Side-chain changes in a nanobody directed at a YfiR family protein

A tyrosine at the end of a helix rich in aromatic residues marks this site on the target, a YfiR family protein from Catalimonadaceae. It offers a binder both a ring to rest against and a hydroxyl for hydrogen bonding. All structures and outcomes here are computed, and none comes from an assay.

Target sequence: MKKITTVLFFIVFLSGYAQAQEYKYHPIFIYNFSRYIEWPDSQNNTDFVVSVIGKAEAYREMVDISEKKKTIKNRNFVVRQCSDISEANKSDIVFITRGTRIKPEEIQQLRATGTLVITELDNIVQKGSHINFIATQDSKLGFELNSQAASDTGFKVAGALATLATKTY

Starting nanobody (VHH) sequence: QLQLVETGGGLVKPGGSLRLSCVVSGFNLIAFVMAWVRQAPGKELEWVSSISDFEAKTYYEDSVKGRFTISTDNAKNTLYLQMSSLKPEDTAVYYCARRLDEDDDYDYWGQGTQVTVSS

Computed backbone of the complex, before any changes:
Amino acid sequence: MKKITTVLFFIVFLSGYAQAQEYKYHPIFIYNFSRYIEWPDSQNNTDFVVSVIGKAEAYREMVDISEKKKTIKNRNFVVRQCSDISEANKSDIVFITRGTRIKPEEIQQLRATGTLVITELDNIVQKGSHINFIATQDSKLGFELNSQAASDTGFKVAGALATLATKTY
Amino acid sequence: QLQLVETGGGLVKPGGSLRLSCVVSGFNLIAFVMAWVRQAPGKELEWVSSISDFEAKTYYEDSVKGRFTISTDNAKNTLYLQMSSLKPEDTAVYYCARRLDEDDDYDYWGQGTQVTVSS
């Protein structure tokens, strides 16, 4: 039975900050992906590493959720800021934000090491990511699931998560 | 932008039924833990029921188990509380609320809807 805690109202004094926050919900989805996806083979690392490439706001928002949750799958939830793919090795998740130049070969390279590749790109099928964020009708955040990429790389996606995808490939 | 709007409250006799609705806008409710919380006159907030993110697992406070059912309709972005076998002690303002998961505080609340169970 859960206790009811007093609601803390967030007071925002920086009007520009609140209005510019593009990546408010992406970390919440990424956290849930980590809970409803099984990685190929067992992972023995003490850290669950999420690497962010591109927008600094996405990194900062990812850090914020990591400070609330602390762990994923009983491993320390660690967020890295990476300037390119070469810095993102040994990640459990790589999140590649809009505007990042990325080649399909680089995505394939990440996939080969047991990394879940999440992108925010147009026309993502040619790039081979596992998950791609999109805006849905009503301006909600949604995602596409690349089931073939998941199958090819040994990731198992829970049915509850898969049914929420806007589009599956 | 973000809104949670409760409806469906009212006056009902003991043993009666009501269905509360919470229409959500500005976010996808399935990505969060949604809850019903009530406040009886002169009392503190009391958690009633929760439905978990993505898996939609349901949880109930002991005094409402078997009488209340929490559910969602994702197409309508709406949370429900079906209440039956209502008792006078169920009289309260009922709120819907959102949080990230079981360990977080509620970050958004609706305005509440009054439920009155009286002869």
């Amino acid at each position: 039975m859960k206790k009811i805690t007093t609601v803390l109202f967030f007071i925002v004094f920086l009007s520009g900050y609140a209005q510019a926050q593009e990546y408010k919900y992406h970390p919440i989805f990424i956290y849930n992906f980590s809970r409803y996806i099984e990685w190929p083979d067992s992972q023995n690392n003490t850290d669950f590493v999420v690497s962010v490439i591109g927008k600094a706001e996405a990194y900062r928002e990812m850090v914020d959720i990591s400070e609330k949750k602390k762990t994923i799958k009983n491993r320390n939830f660690v967020v890295r800021q990476c300037s390119d793919i070469s810095e993102a090795n040994k990640s459990d998740i790589v999140f590649i934000t809009r505007g990042t130049r990325i080649k399909p070969e680089e995505i394939q390279q990440l996939r080969a090491t047991g990394t879940l590749v999440i992108t925010e790109l147009d026309n993502i099928v040619q790039k081979g990511s596992h998950i791609n964020f999109i805006a849905t009708q009503d301006s909600k955040l949604g995602f596409e699931l690349n089931s073939q990429a998941a199958s090819d790389t040994g990731f198992k996606v829970a049915g509850a998560l898969a049914t929420l995808a806007t589009k599956t490939y | 932008q973000l809104q949670l709007v409760e409806t469906g409250g009212g006056l009902v006799k003991p043993g009666g039924s009501l269905r509360l609705s919470c229409v959500v806008s500005g976010f996808n409710l399935i990505a969060f833990v949604m809850a019903w919380v009530r406040q009886a006159p002169g009392k503190e907030l009391e958690w009633v029921s929760s439905i978990s993110d993505f898996e939609a697992k349901t949880y109930y406070e002991d005094s409402v188990k078997g009488r209340f059912t929490i559910s969602t309709d994702n197409a309508k972005n709406t949370l429900y509380l079906q209440m039956s076998s209502l008792k006078p002690e169920d009289t309260a303002v009922y709120y819907c609320a959102r949080r990230l998961d079981e360990d977080d505080d509620y970050d958004y609340w609706g305005q509440g809807t009054q439920v009155t169970v009286s002869s």

Residues are numbered sequentially along each chain, without an antibody numbering scheme. At the start, the binder's CDR1 residues F27, I30, A31 and F32 lie against target Y25, L164, F29 and I28, respectively. CDR2 gathers around the tyrosine, target Y36, while CDR3 reaches target I28, Y31, I65 and K69. Each step alters the working design, meaning the best design so far.

Step 1, F32→Y + L100→N, is predicted to diminish binding. Binder F32 and L100 both cover target I28 in the working design, and L100 also meets I65 and K69. The variant cannot be placed reliably on the target. Both changes add polarity over a largely nonpolar patch, a plausible cause, but their effects cannot be separated.

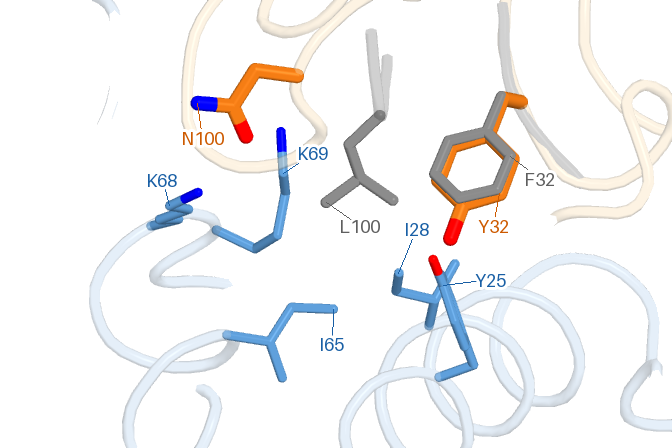
F32→Y + L100→N overlaid on the earlier pose, with old side chains in gray, new ones in orange and target Y25, I28, I65, K68 and K69 in blue. Each close-up shows one of several predicted models, with close polar atoms joined by dashes; the text follows the consensus of the predictions, so the two can differ.

With R99→D in step 2, the modelled interaction gets weaker. R99, in the binder's CDR3, has no consistent partner on the target, and the variant's position is uncertain, so contacts do not explain the loss.

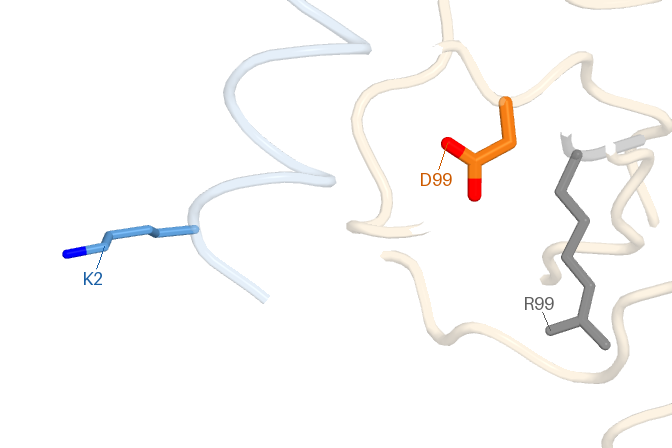
R99→D, shown with target K2.

Step 3 makes E55→F, which is expected to reduce affinity. The CDR2 glutamate rests against target Y36. A phenylalanine could in principle stack on that ring, but no dependable binding arrangement emerges, and the position may suit a flexible, polar side chain better.

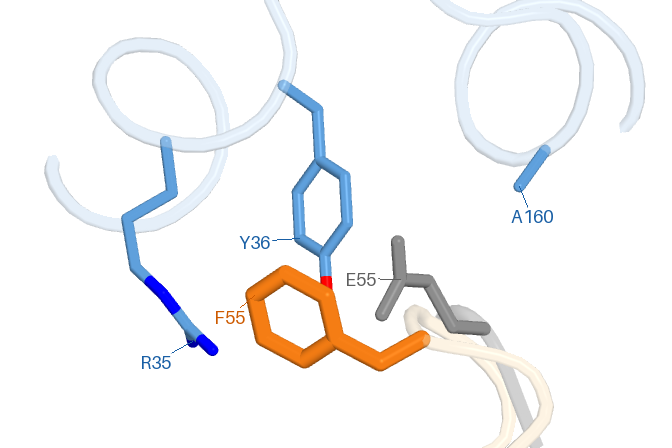
E55→F overlaid on the earlier pose, with target R35, Y36 and A160.

In step 4, D103→R is predicted to diminish binding. The CDR3 aspartate only grazes target K69, and the arginine variant has no well-defined placement. A positive charge near target K68, K69 and K70 may be repelled.

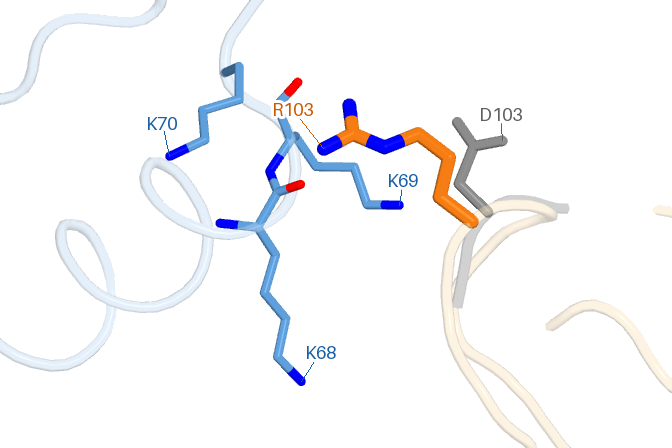
D103→R overlaid on the earlier pose, with target K68, K69 and K70.

Step 5 introduces A31→S, and expected affinity falls. The binder's alanine sets its methyl group against target F29, whereas the serine variant leaves the complex uncertain. A hydroxyl probably fits poorly here, since burying one is costly unless it finds a hydrogen-bond partner.

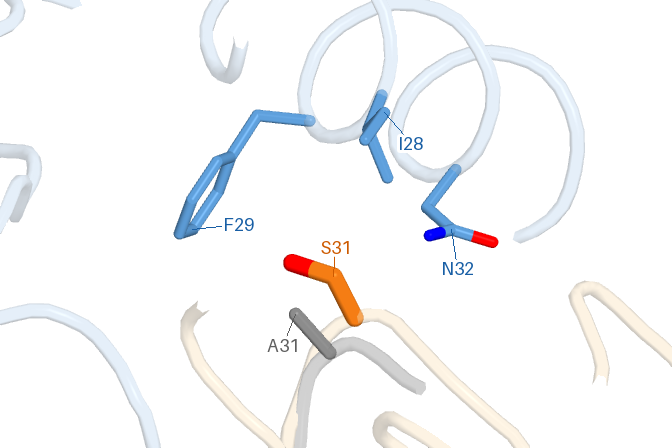
A31→S, shown with target I28, F29 and N32.

The pair I30→P + D105→S in step 6 weakens the modelled interaction. Binder I30 touches target L164, while D105 in CDR3 has no lasting contact, and the variant yields no trustworthy geometry. Proline may sacrifice nonpolar contact or distort CDR1, although an effect of the serine cannot be excluded.

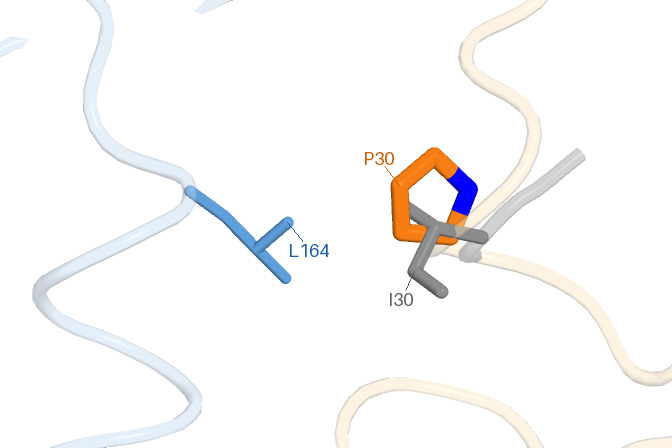
I30→P, shown with target L164.

For step 7, D101→Q is expected to reduce affinity. This CDR3 aspartate hydrogen-bonds to target Y31 and forms a salt bridge with target K69. The glutamine's contacts cannot be assigned with confidence, but a neutral amide cannot make the salt bridge, and its extra length may misalign the hydrogen bond. The starting sequence remains the working design.

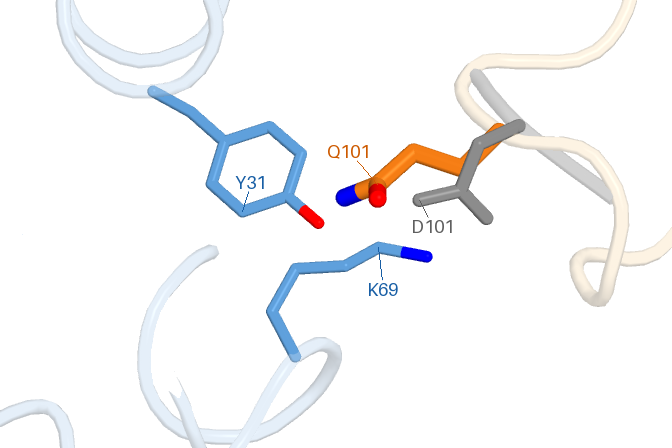
D101→Q overlaid on the earlier pose, with target Y31 and K69.

Step 8, N28→F + D53→L, is predicted to boost binding greatly, and the variant becomes the working design. In CDR1, N28 only brushes target K140, whereas F28 lies against Y25, F29, K140 and L141. In CDR2, D53 gives up a salt bridge with target R35 and hydrogen bonding with Y36, and L53 meets target L164 instead. Elsewhere, binder I30 gains target F29, binder F54 gains target F33, and binder D101 now pairs with target R35. The loops appear to settle more fully onto the nonpolar surface, though this step alone cannot credit either change.

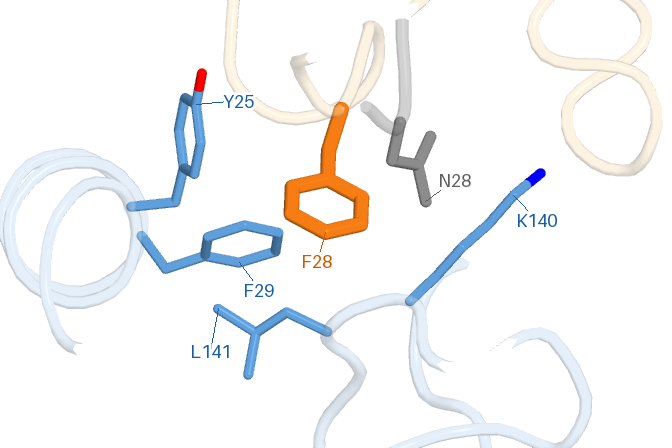
N28→F, shown with target Y25, F29, K140 and L141.

With S52→N in step 9, the modelled interaction gets stronger, and the change is carried forward. The CDR2 serine scarcely reaches target Y36, while the asparagine hydrogen-bonds to it, and binder A56 gains contact with target A160. The longer polar side chain plausibly gives the tyrosine a partner in place of the binder's former D53.

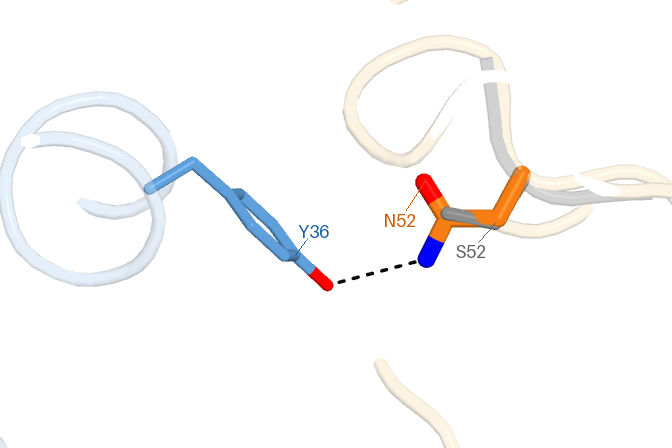
S52→N, shown with target Y36.

Step 10, D103→N, leaves predicted binding about the same and is not kept. Either side chain makes only glancing contact with target K69. Together with step 4, this suggests that the negative charge at binder position 103 is dispensable, and that the arginine's own charge or bulk causes the loss there.

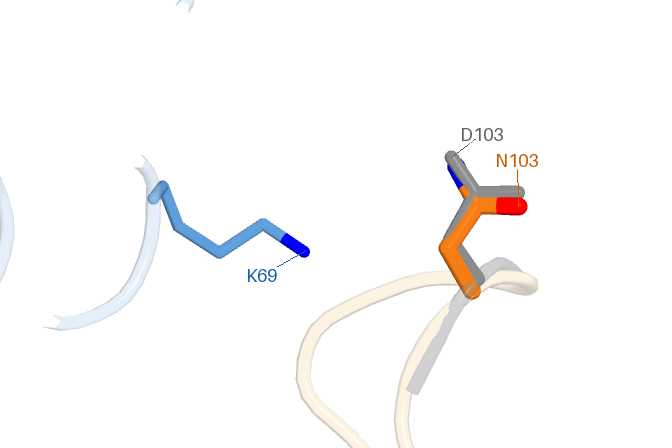
D103→N, shown with target K69.

In step 11, L100→R is expected to reduce affinity sharply. The CDR3 leucine now sits against target Y31 and K69, and the arginine variant finds no convincing fit. It would put a long, positive side chain on a nonpolar patch bordered by target lysines. A preference for a hydrophobic residue here also agrees with step 1, and the leucine stays.

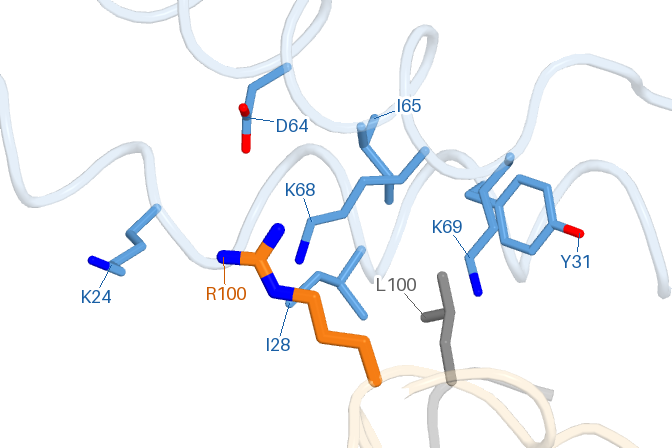
L100→R, shown with target residues including I28, Y31, I65, K68 and K69.

Step 12 makes the reversion F28→N, which is predicted to boost binding greatly and enters the working design. Before the change, binder F28 contacts target Y25, K140 and L141. The asparagine lies against target F29 and K140 and hydrogen-bonds to the backbone of L141, in a strand. Binder N77 regains target K140, and binder L100 regains target I28. In exchange, binder G26 loses a backbone hydrogen bond to target Y25, and binder A56 and D101 lose their packing against target A160 and R35, respectively.

A compact amide that pairs with the strand backbone seems to suit this spot better than a bulky ring. The gain in step 8 therefore probably comes from D53→L, although that change is never tested alone. The starting design also has N28 but lacks the bond to target L141, so the altered CDR2 may help to position it.

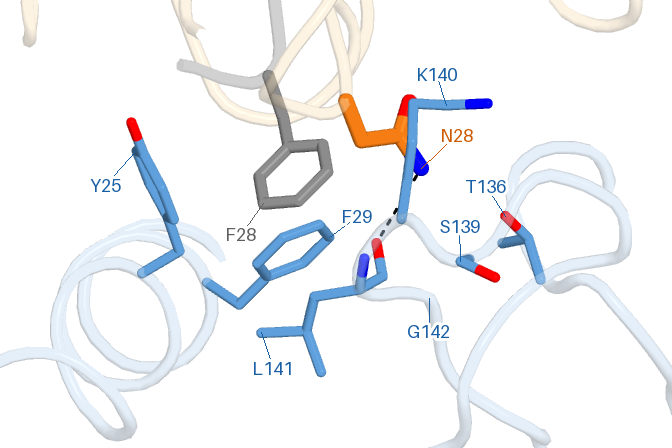
F28→N, shown with target residues including Y25, F29, K140 and L141.

After F54→Y in step 13, expected affinity is essentially unchanged, and the phenylalanine is retained. Binder F54 nestles among target F29, N32, F33, Y36, L161 and L164, and the tyrosine keeps these contacts except for F29 and F33. Binder E55 gains a hydrogen bond to target Y36, while binder N28 loses touch with target F29. The pocket appears to accept either ring, perhaps because gains and losses offset each other.

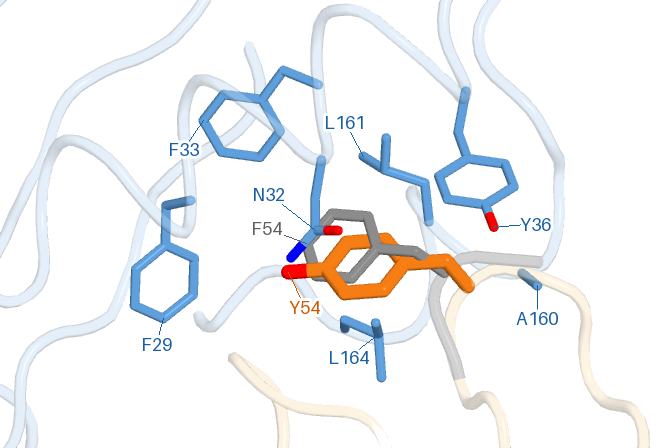
F54→Y, shown with target residues including F29, N32, F33, Y36, L161 and L164.

Step 14 brings D104→S, and the modelled interaction holds roughly steady. The CDR3 aspartate's salt bridge with target K69 gives way to a hydrogen bond from serine to the same lysine. A neutral polar partner seems sufficient, but the working design keeps D104.

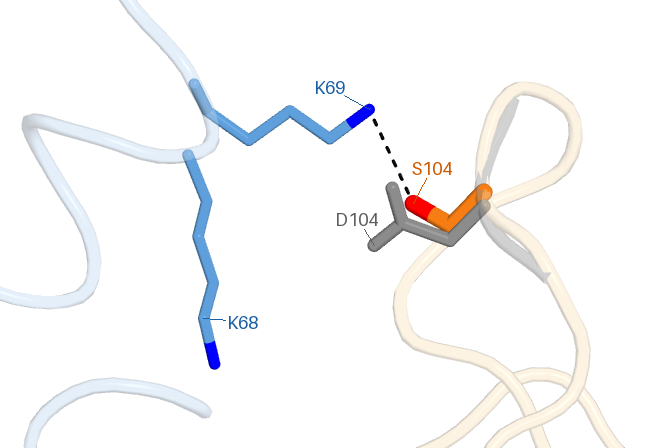
D104→S, shown with target K68 and K69.

In step 15, N28→Q is predicted to diminish binding and is set aside. The glutamine preserves the hydrogen bond to the backbone of target L141 and rests against K140 and L141, but no longer touches target F29. The bond alone is apparently not enough. The shorter asparagine may be better at making it while staying close to that ring.

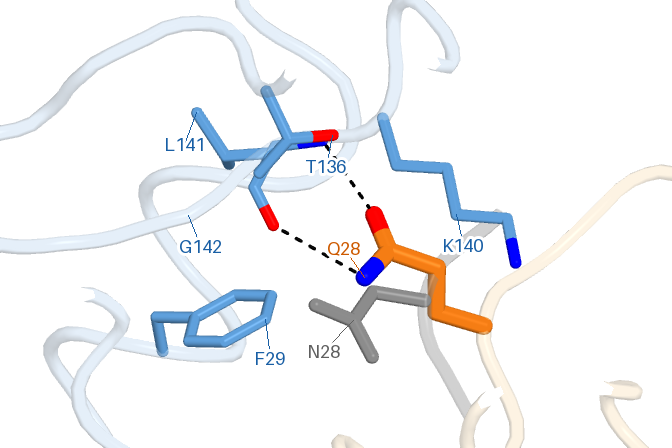
N28→Q, shown with target F29, T136, K140, L141 and G142.

The best design overall is the one from step 12. It differs from the start only by S52→N + D53→L, is predicted to bind far more strongly, and has a confidently modelled interface.

Final nanobody sequence: QLQLVETGGGLVKPGGSLRLSCVVSGFNLIAFVMAWVRQAPGKELEWVSSINLFEAKTYYEDSVKGRFTISTDNAKNTLYLQMSSLKPEDTAVYYCARRLDEDDDYDYWGQGTQVTVSS

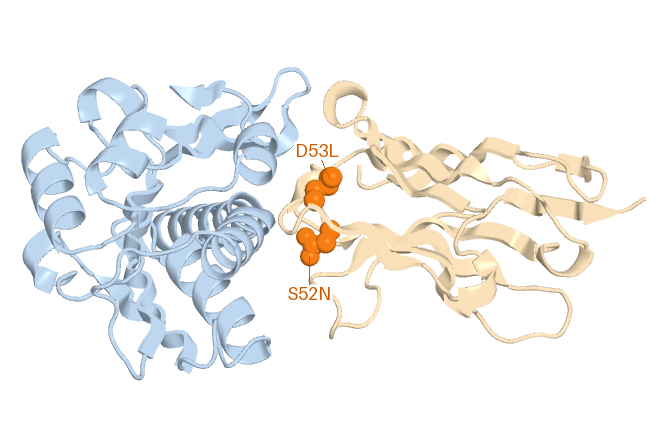
The whole final complex, with the target in pale blue, the binder in pale orange and the side chains from S52→N + D53→L as orange spheres.

The predictions favor a binder that covers this target's helical face with nonpolar side chains. An aromatic ring at binder position 54, phenylalanine or tyrosine, fills the pocket beside target Y36, L161 and L164, and leucine appears preferable to aspartate at 53. Binder F27, I30, A31 and F32 extend that cover across target Y25, I28 and F29, while binder L100 lies on I28, Y31, I65 and K69. Asparagine is the favored hydrogen-bond partner at binder position 52, for target Y36, and at 28, for the backbone of target L141.

Toward the basic target residues R35 and K69, the favored design presents an acidic CDR3. Binder D101 bridges to both and is worth preserving, and E102 also pairs with R35, whereas positions 103 and 104 each tolerate a small neutral polar residue. The predictions argue against arginine at binder positions 100 and 103, aspartate at 99, serine at 31, phenylalanine at 55, glutamine at 101, and the larger phenylalanine or glutamine at 28.